# Fitting a nanobody to a thioredoxin domain-containing protein

The site on this target, a thioredoxin domain-containing protein from the Parcubacteria group, mixes exposed leucines with amides, hydroxyls and charges across helices and adjoining loops. A binder has to cover the nonpolar patches while compensating the polar groups for the water they lose.

Target sequence: MNYKTRQLLKRGGFLVGFGLLIFVIYWTSQSLSKLQDSTSGGLIPKESVATLVEYSDFQCPACGLYYPFVKQLKEEMGDKLAVVYKHFPLRTIHKNADLAARASEAARLQGRFWEMHNMIFEKQKEWSDSDQVLSLMTAYAVSLRIDQDRFLADINSNTARDRIDNDYQEGMRLGVRGTPTFFLNGKKIINPRSYDEFKSIVEQSIRR

Starting nanobody (VHH): EVQLVESGGGLVQAGGSLRLSCVASGITISTNELAWYRQPPGNERDWVATITSTGTYYADSVKGRFTVSRDNAKNTLYLQMNSLEPEDTATYYCWDITYDIWGQGTLVTVSS

Co-folded model of the target and the binder:
């Protein structure tokens, strides 16, 4: 093996090693980003400049009206806005609010909180006054590829109950009395009267 | 005065069978969503079985051994428990999910 051939083999090995390193870095970066997106739901990105917290009740008609605004904010703002959903079921006036909250938490245990949250609000008129709410919530979960038997096991789990009760108690301590109640960067806001107003308030909090 | 009253618990040897009943009063359960839960001694309440208008569903630990059913004429939910094991020892509760009402529970003890 002559000197020229040795140099070509050294350069070839170097390029292959460098390419493999870049591929591993790229693949791990993509996997971490996808995992973070699928599991975080409300994770505040490092460069996020605003957090919107909603204390909400799935059976509340007003929460259903604000749902499209919050969904559109999430889509338009991307990583600049963290959206956090907090349970505040008005159990004395909304018979099915607690079961809907438990269904969303059962979905969270399988990594599908936001998909289930969206479907519960989008289908609010279907399930809100139904006598078959568990069957409807189970059908929504199955349509999201949630395992049915795990869902039925988890809907009244301590994990689901404790998360809902902790959110409710937190809301009470912060003076939440009705739904929806919004906090932007820790400050309670007056519920905006339009999407454009909502977006303007959020954009101002991002820009300083 | 809405009540769910469980009965049919007791002491049984491993491999034996029991049928639990949950009799409802003050409500009609005919189309309601209903479940059985159990609480083993010193443990949390665990899901056992659910009956809805679309079917019956079971925890993995009881599949093939337990059967949930209802008799609308008697306003009663049943849990047929076959091939009982010591791990099935628990207080068994019925839950009317539609009305969010629980029974008082009935104790099942399975001896080896």
């Amino acid at each position: 093996m002559n000197y020229k051939t040795r140099q070509l083999l050294k350069r070839g090995g170097f390029l292959v090693g460098f390419g493999l390193l870049i591929f591993v870095i790229y693949w791990t970066s993509q996997s971490l980003s996808k995992l973070q997106d699928s599991t975080s739901g409300g994770l505040i990105p490092k460069e996020s400049v605003a957090t919107l917290v909603e204390y909400s009740d799935f059976q509340c008609p007003a929460c259903g009206l604000y749902y499209p605004f919050v969904k559109q904010l999430k889509e338009e703002m991307g990583d600049k806005l963290a959206v956090v959903y907090k349970h505040f079921p008005l159990r004395t006036i909304h018979k099915n609010a607690d079961l809907a909250a438990r269904a969303s938490e059962a979905a969270r245990l399988q990594g599908r909180f936001w998909e289930m949250h969206n479907m519960i609000f989008e289908k609010q008129k279907e399930w809100s006054d139904s006598d078959q709410v568990l069957s409807l919530m189970t059908a929504y979960a199955v349509s999201l590829r949630i395992d049915q038997d795990r869902f039925l096991a988890d809907i009244n789990s301590n994990t689901a109950r404790d998360r809902i009760d902790n959110d409710y108690q937190e809301g009470m301590r912060l003076g939440v009395r009705g739904t929806p109640t919004f906090f932007l960067n820790g400050k309670k806001i007056i519920n905006p009267r339009s999407y454009d107003e909502f977006k303007s308030i959020v954009e101002q909090s991002i820009r300083r | 005065e809405v009540q769910l009253v469980e009965s049919g618990g007791g002491l049984v040897q491993a491999g034996g069978s029991l049928r639990l009943s949950c009799v409802a009063s003050g409500i009609t359960i005919s189309t309601n969503e209903l479940a059985w839960y159990r609480q083993p001694p010193g443990n949390e309440r665990d899901w056992v079985a659910t009956i809805t208008s679309t079917g019956t569903y079971y925890a993995d630990s009881v599949k093939g051994r337990f059967t949930v059913s209802r008799d609308n004429a008697k306003n009663t939910l049943y849990l047929q428990m076959n091939s009982l094991e010591p791990e099935d020892t628990a207080t068994y509760y019925c839950w009317d999910i539609t009305y969010d009402i629980w029974g008082q529970g009935t104790l099942v003890t399975v001896s080896s």

All structures and outcomes here are computed, not measured: each complex is predicted and then assessed at its interface. Residues are numbered sequentially along each chain, without an antibody numbering scheme. Each step makes one swap in the nanobody and compares the result with the best design so far.

## 1. Y57→Q

The calculation disfavors Y57→Q in CDR2. The tyrosine rests against target Q148 and L152, whereas the glutamine variant has no reliably predicted placement. Losing a broad ring beside the leucine may contribute, and Y57 stays.

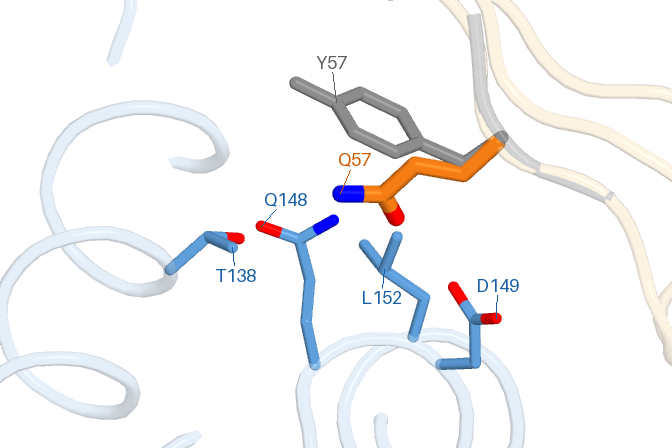
Y57→Q overlaid on the earlier pose, with the old side chain gray, the new one orange and target T138, Q148, D149 and L152 blue. The close-ups each come from a single predicted structure, whose polar contacts are dashed; the discussion ignores those that don't recur across predictions.

## 2. E33→A

E33→A, in CDR1, is disfavored. The glutamate lies against target Q132 and L134 and hydrogen-bonds to the backbone of V133, L134 and S135, as well as to the S135 side chain. This stretch begins a helix, where free backbone NH groups typically welcome a carboxylate. Alanine cannot supply those bonds, which may be why its complex is uncertain.

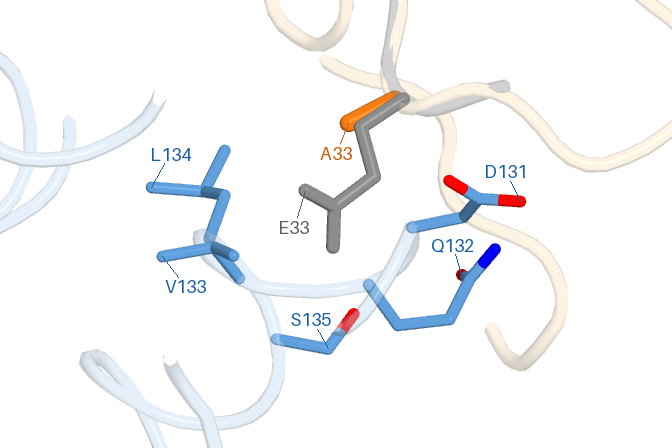
E33→A overlaid on the earlier pose beside target D131 through S135.

## 3. I97→R

In CDR3, I97→R is disfavored by the calculation. Isoleucine touches target L99 and L134, but with arginine no dependable arrangement emerges. A long, charged side chain is plausibly a poor partner for this leucine patch.

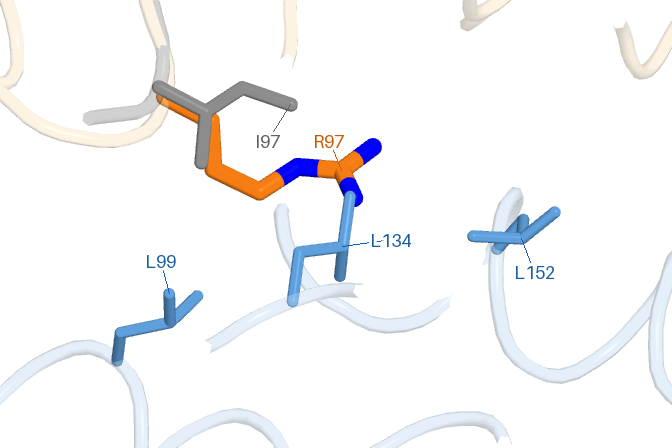
I97→R laid onto the earlier pose with target L99, L134 and L152.

## 4. T31→V

The CDR1 swap T31→V comes out disfavored. T31 makes a backbone hydrogen bond to target Q132, and the valine variant cannot be placed with confidence. Valine has the same backbone groups, so that contact does not explain the result.

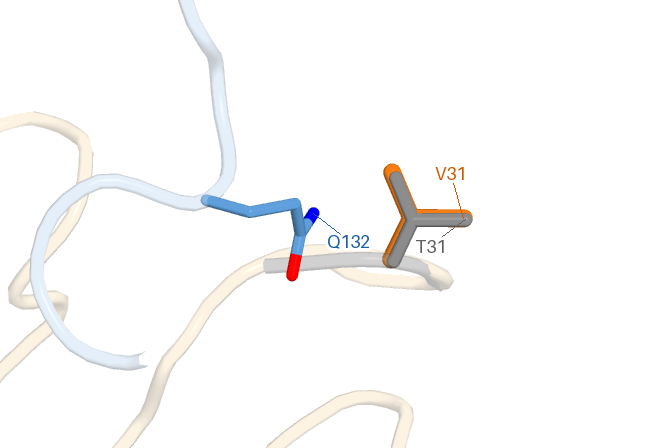
T31→V beside target Q132.

## 5. T98→S

The calculation disfavors T98→S in CDR3. Threonine sits against target D131 and hydrogen-bonds to its backbone. Serine keeps the hydroxyl, yet its predicted complex is unreliable. The missing methyl group may help with packing or with orienting that hydroxyl.

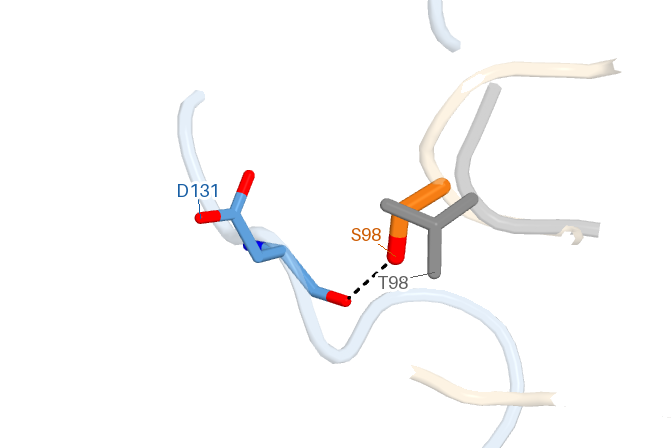
T98→S beside target D131.

## 6. E33→N

Back in CDR1, E33→N is disfavored. Glutamate's hydrogen bonds to target V133, L134 and S135 give way to an unresolved interface. Asparagine can form such bonds, but it is shorter and neutral, so polarity alone seems insufficient.

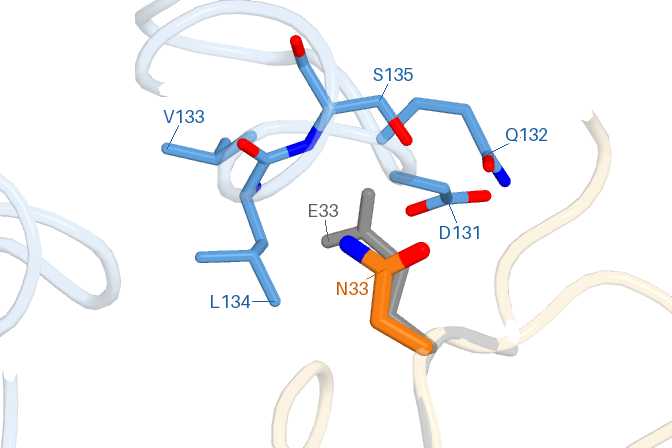
E33→N superimposed on the earlier pose near target D131 through S135.

## 7. Y57→F

Y57→F is disfavored by the calculation. Phenylalanine keeps the CDR2 ring that meets target Q148 and L152, but the variant finds no convincing position. Together with step 1, this suggests that neither a polar group nor a ring alone replaces tyrosine. Y57 shows no hydrogen bond to the target, so the hydroxyl's role remains unexplained.

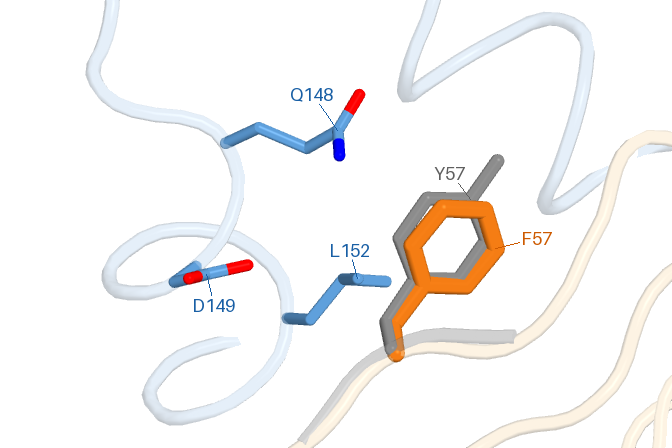
Y57→F overlaid on the earlier pose with target Q148, D149 and L152.

## 8. E33→Y

The calculation disfavors E33→Y. Glutamate fits against the start of the target helix at V133, while the tyrosine variant's placement is doubtful. A bulky, neutral ring probably cannot reproduce the carboxylate's bonding. The starting sequence remains the best design so far.

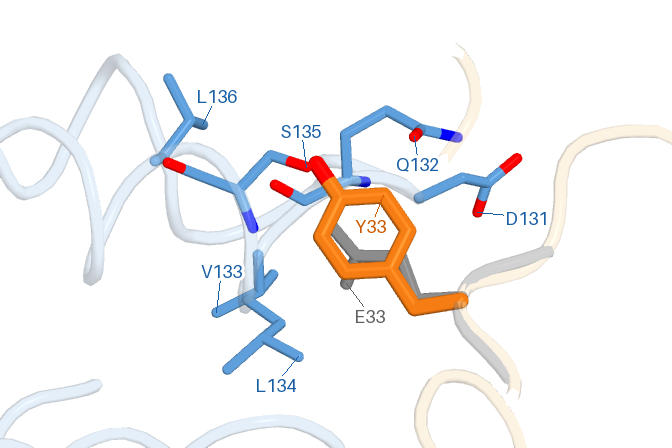
E33→Y laid onto the earlier pose beside target D131 through L136.

## 9. T98→K

T98→K, in CDR3, is favored and carried forward. Threonine's packing and hydrogen bond to the backbone of target D131 are replaced by a salt bridge to the same residue's side chain. Lysine offers reach and a positive charge, both of which threonine and serine lack.

Contacts also shift elsewhere. Binder Y37 gains hydrogen bonds to target N156 and the L152 backbone, and binder D60 gains a backbone hydrogen bond to target D149. Binder Y57 leaves target Q148 and L152, and binder K63 loses its salt bridge to target D149. The benefit may therefore reflect this wider resettling as well as the new charge pair.

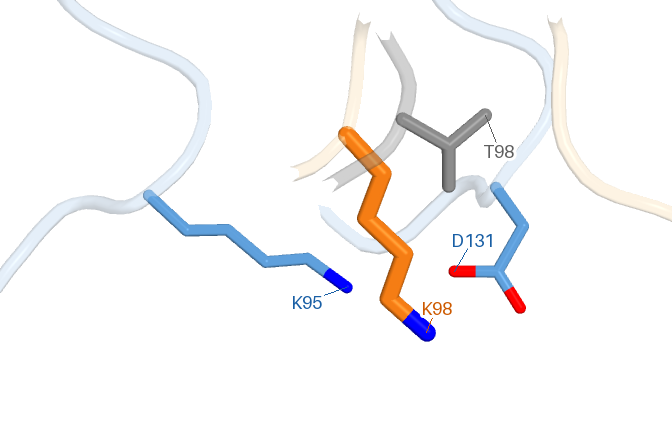
T98→K with target K95 and D131.

## 10. E33→D

Against the design now carrying K98, E33→D is strongly disfavored. The hydrogen-bond network at target V133, L134 and S135 has no trustworthy counterpart in the variant. Aspartate keeps the charge but is one methylene shorter, which suggests that reach matters here.

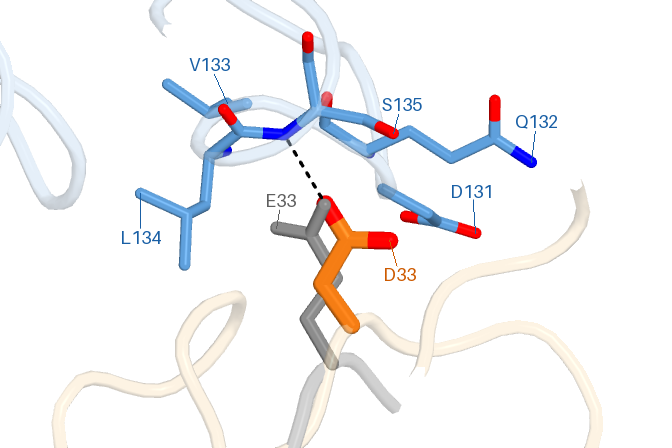
E33→D beside target D131 through S135.

## 11. D100→Y

The calculation disfavors the CDR3 swap D100→Y by a wide margin. In the best design so far, binder D100 forms a salt bridge with target R102 while lying near the like charge of target D98. Tyrosine removes the charge behind both interactions, and the docking becomes uncertain. The attraction may be worth more than the repulsion costs, though the ring's bulk could also matter.

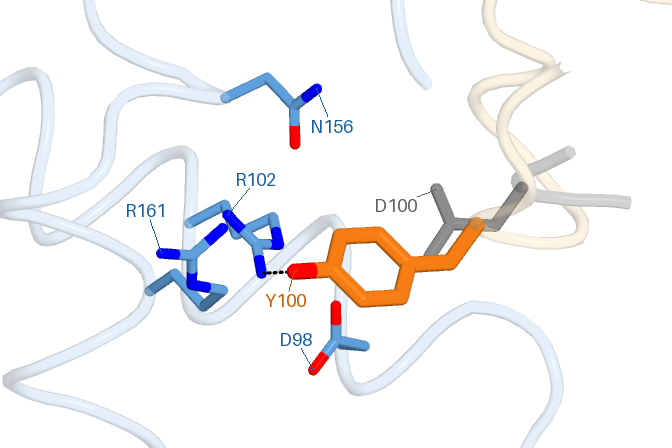
D100→Y among target D98, R102, N156 and R161.

## 12. D100→I

D100→I is heavily disfavored. Isoleucine cannot pair with target R102 as aspartate does, and no well-defined complex is predicted. Because neutral side chains of different shapes both fare badly, the lost charge is the simplest shared explanation. D100 stays.

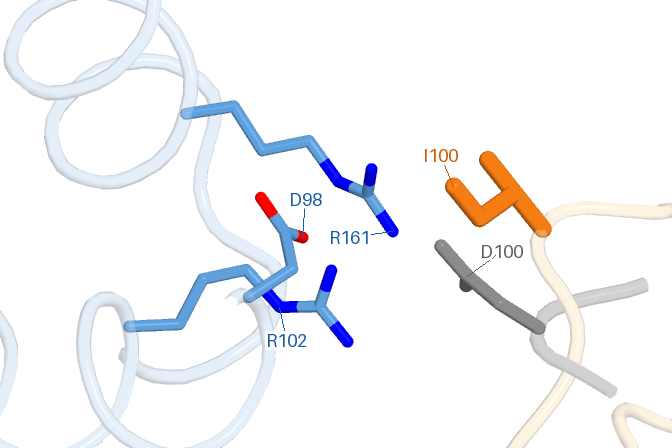
D100→I superimposed on the earlier pose with target D98, R102 and R161.

## 13. E33→Q

In CDR1, E33→Q is strongly disfavored by the calculation. Glutamine has the length to reach target V133, L134 and S135, yet the variant lacks a credible placement. Read alongside aspartate and the other replacements, this implies that the helix start needs glutamate's charge and length together.

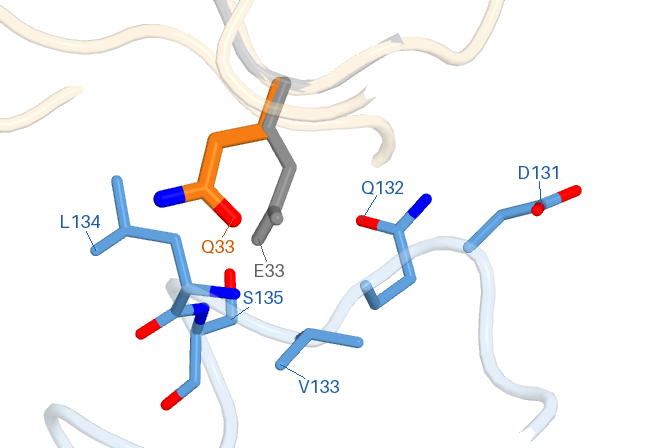
E33→Q overlaid on the earlier pose near target D131 through S135.

## 14. T31→Y

The CDR1 swap T31→Y comes out favored and joins K98 in the best design so far. The backbone hydrogen bond to target Q132 is present before and after, and the ring adds no contact with the target. The contacts thus leave open why tyrosine helps when valine, tried on the starting design, does not.

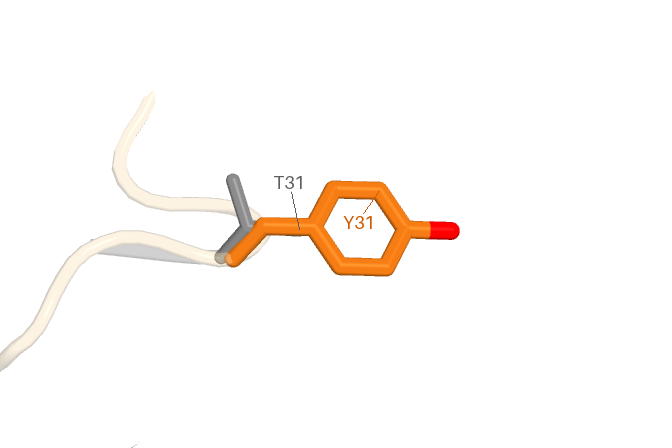
T31→Y, with no target residue close enough to be drawn.

## 15. T52→S

The calculation favors T52→S in CDR2, and the swap is kept. Both threonine and serine only graze target Q132 and S135. Elsewhere, binder S53 now nestles against target Q132 and binder W95 against target L134, while binder W47 loses contact with target A153. Removing a methyl group may help indirectly by letting other side chains settle.

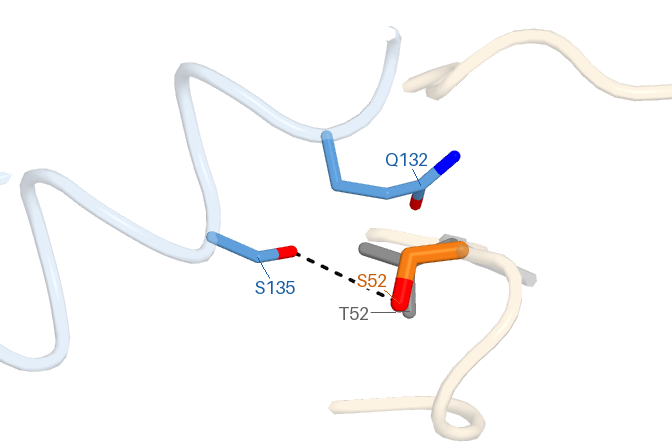
T52→S beside target Q132 and S135.

## 16. I97→V

I97→V, in CDR3, is favored and retained. By this stage the isoleucine's packing is confined to target L134, and valine preserves it. The contrast with arginine suggests that a compact nonpolar residue suits the position, although the unchanged contact does not explain valine's advantage.

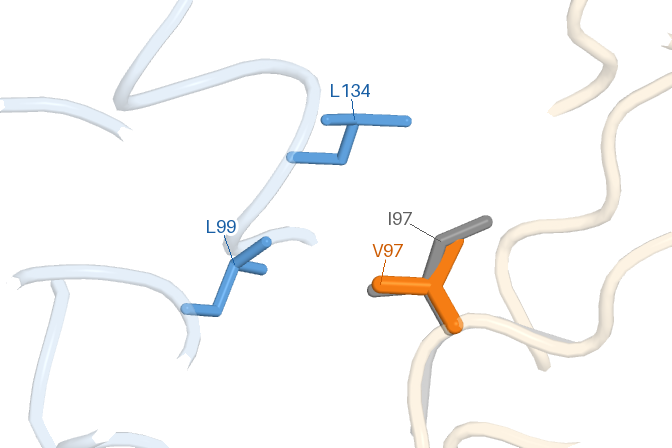
I97→V with target L99 and L134.

## The resulting design

The best design overall combines T31→Y, T52→S, I97→V and T98→K. The calculation favors it greatly over the start, and its interface is predicted with confidence.

Final nanobody: EVQLVESGGGLVQAGGSLRLSCVASGITISYNELAWYRQPPGNERDWVATISSTGTYYADSVKGRFTVSRDNAKNTLYLQMNSLEPEDTATYYCWDVKYDIWGQGTLVTVSS

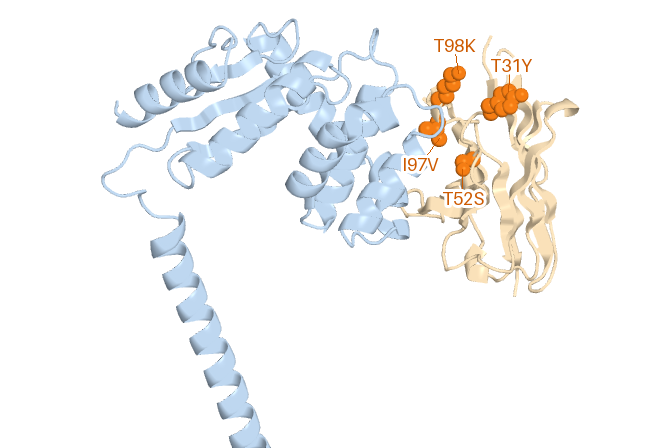
The whole final complex, with the target pale blue, the binder pale orange and the side chains that differ from the start as orange spheres.

## What this target wants from a binder

The predictions most clearly favor glutamate at binder position 33, bonding to the start of the target helix at V133, L134 and S135. They also favor keeping binder D100 opposite target R102, despite the nearby target D98. Binder S53 supplies a small polar partner for target Q132.

Aromatic side chains cover much of the remaining modelled site. Binder Y37 packs and hydrogen-bonds at target L152 and N156, binder W47 meets target D149 and L152, binder W95 spans target L99, L134 and N156, and binder W102 touches target N156. These aromatics and S53 are never swapped, so their importance is inferred from structure alone.

Around this core, the predictions favor compact, nonpolar valine at binder position 97, small serine at 52, tyrosine at 31 and lysine at 98. Neither the K98 salt bridge nor the Y31 backbone bond appears among the final contacts, so those preferences should not be tied too firmly to a single bond.

The calculations argue against shortening or neutralizing binder E33, replacing D100 with a hydrophobic or aromatic residue, and putting arginine at 97 beside the target's leucines. On the starting design they also disfavor glutamine or phenylalanine at 57, valine at 31 and serine at 98, so even a conservative swap needs checking on this surface.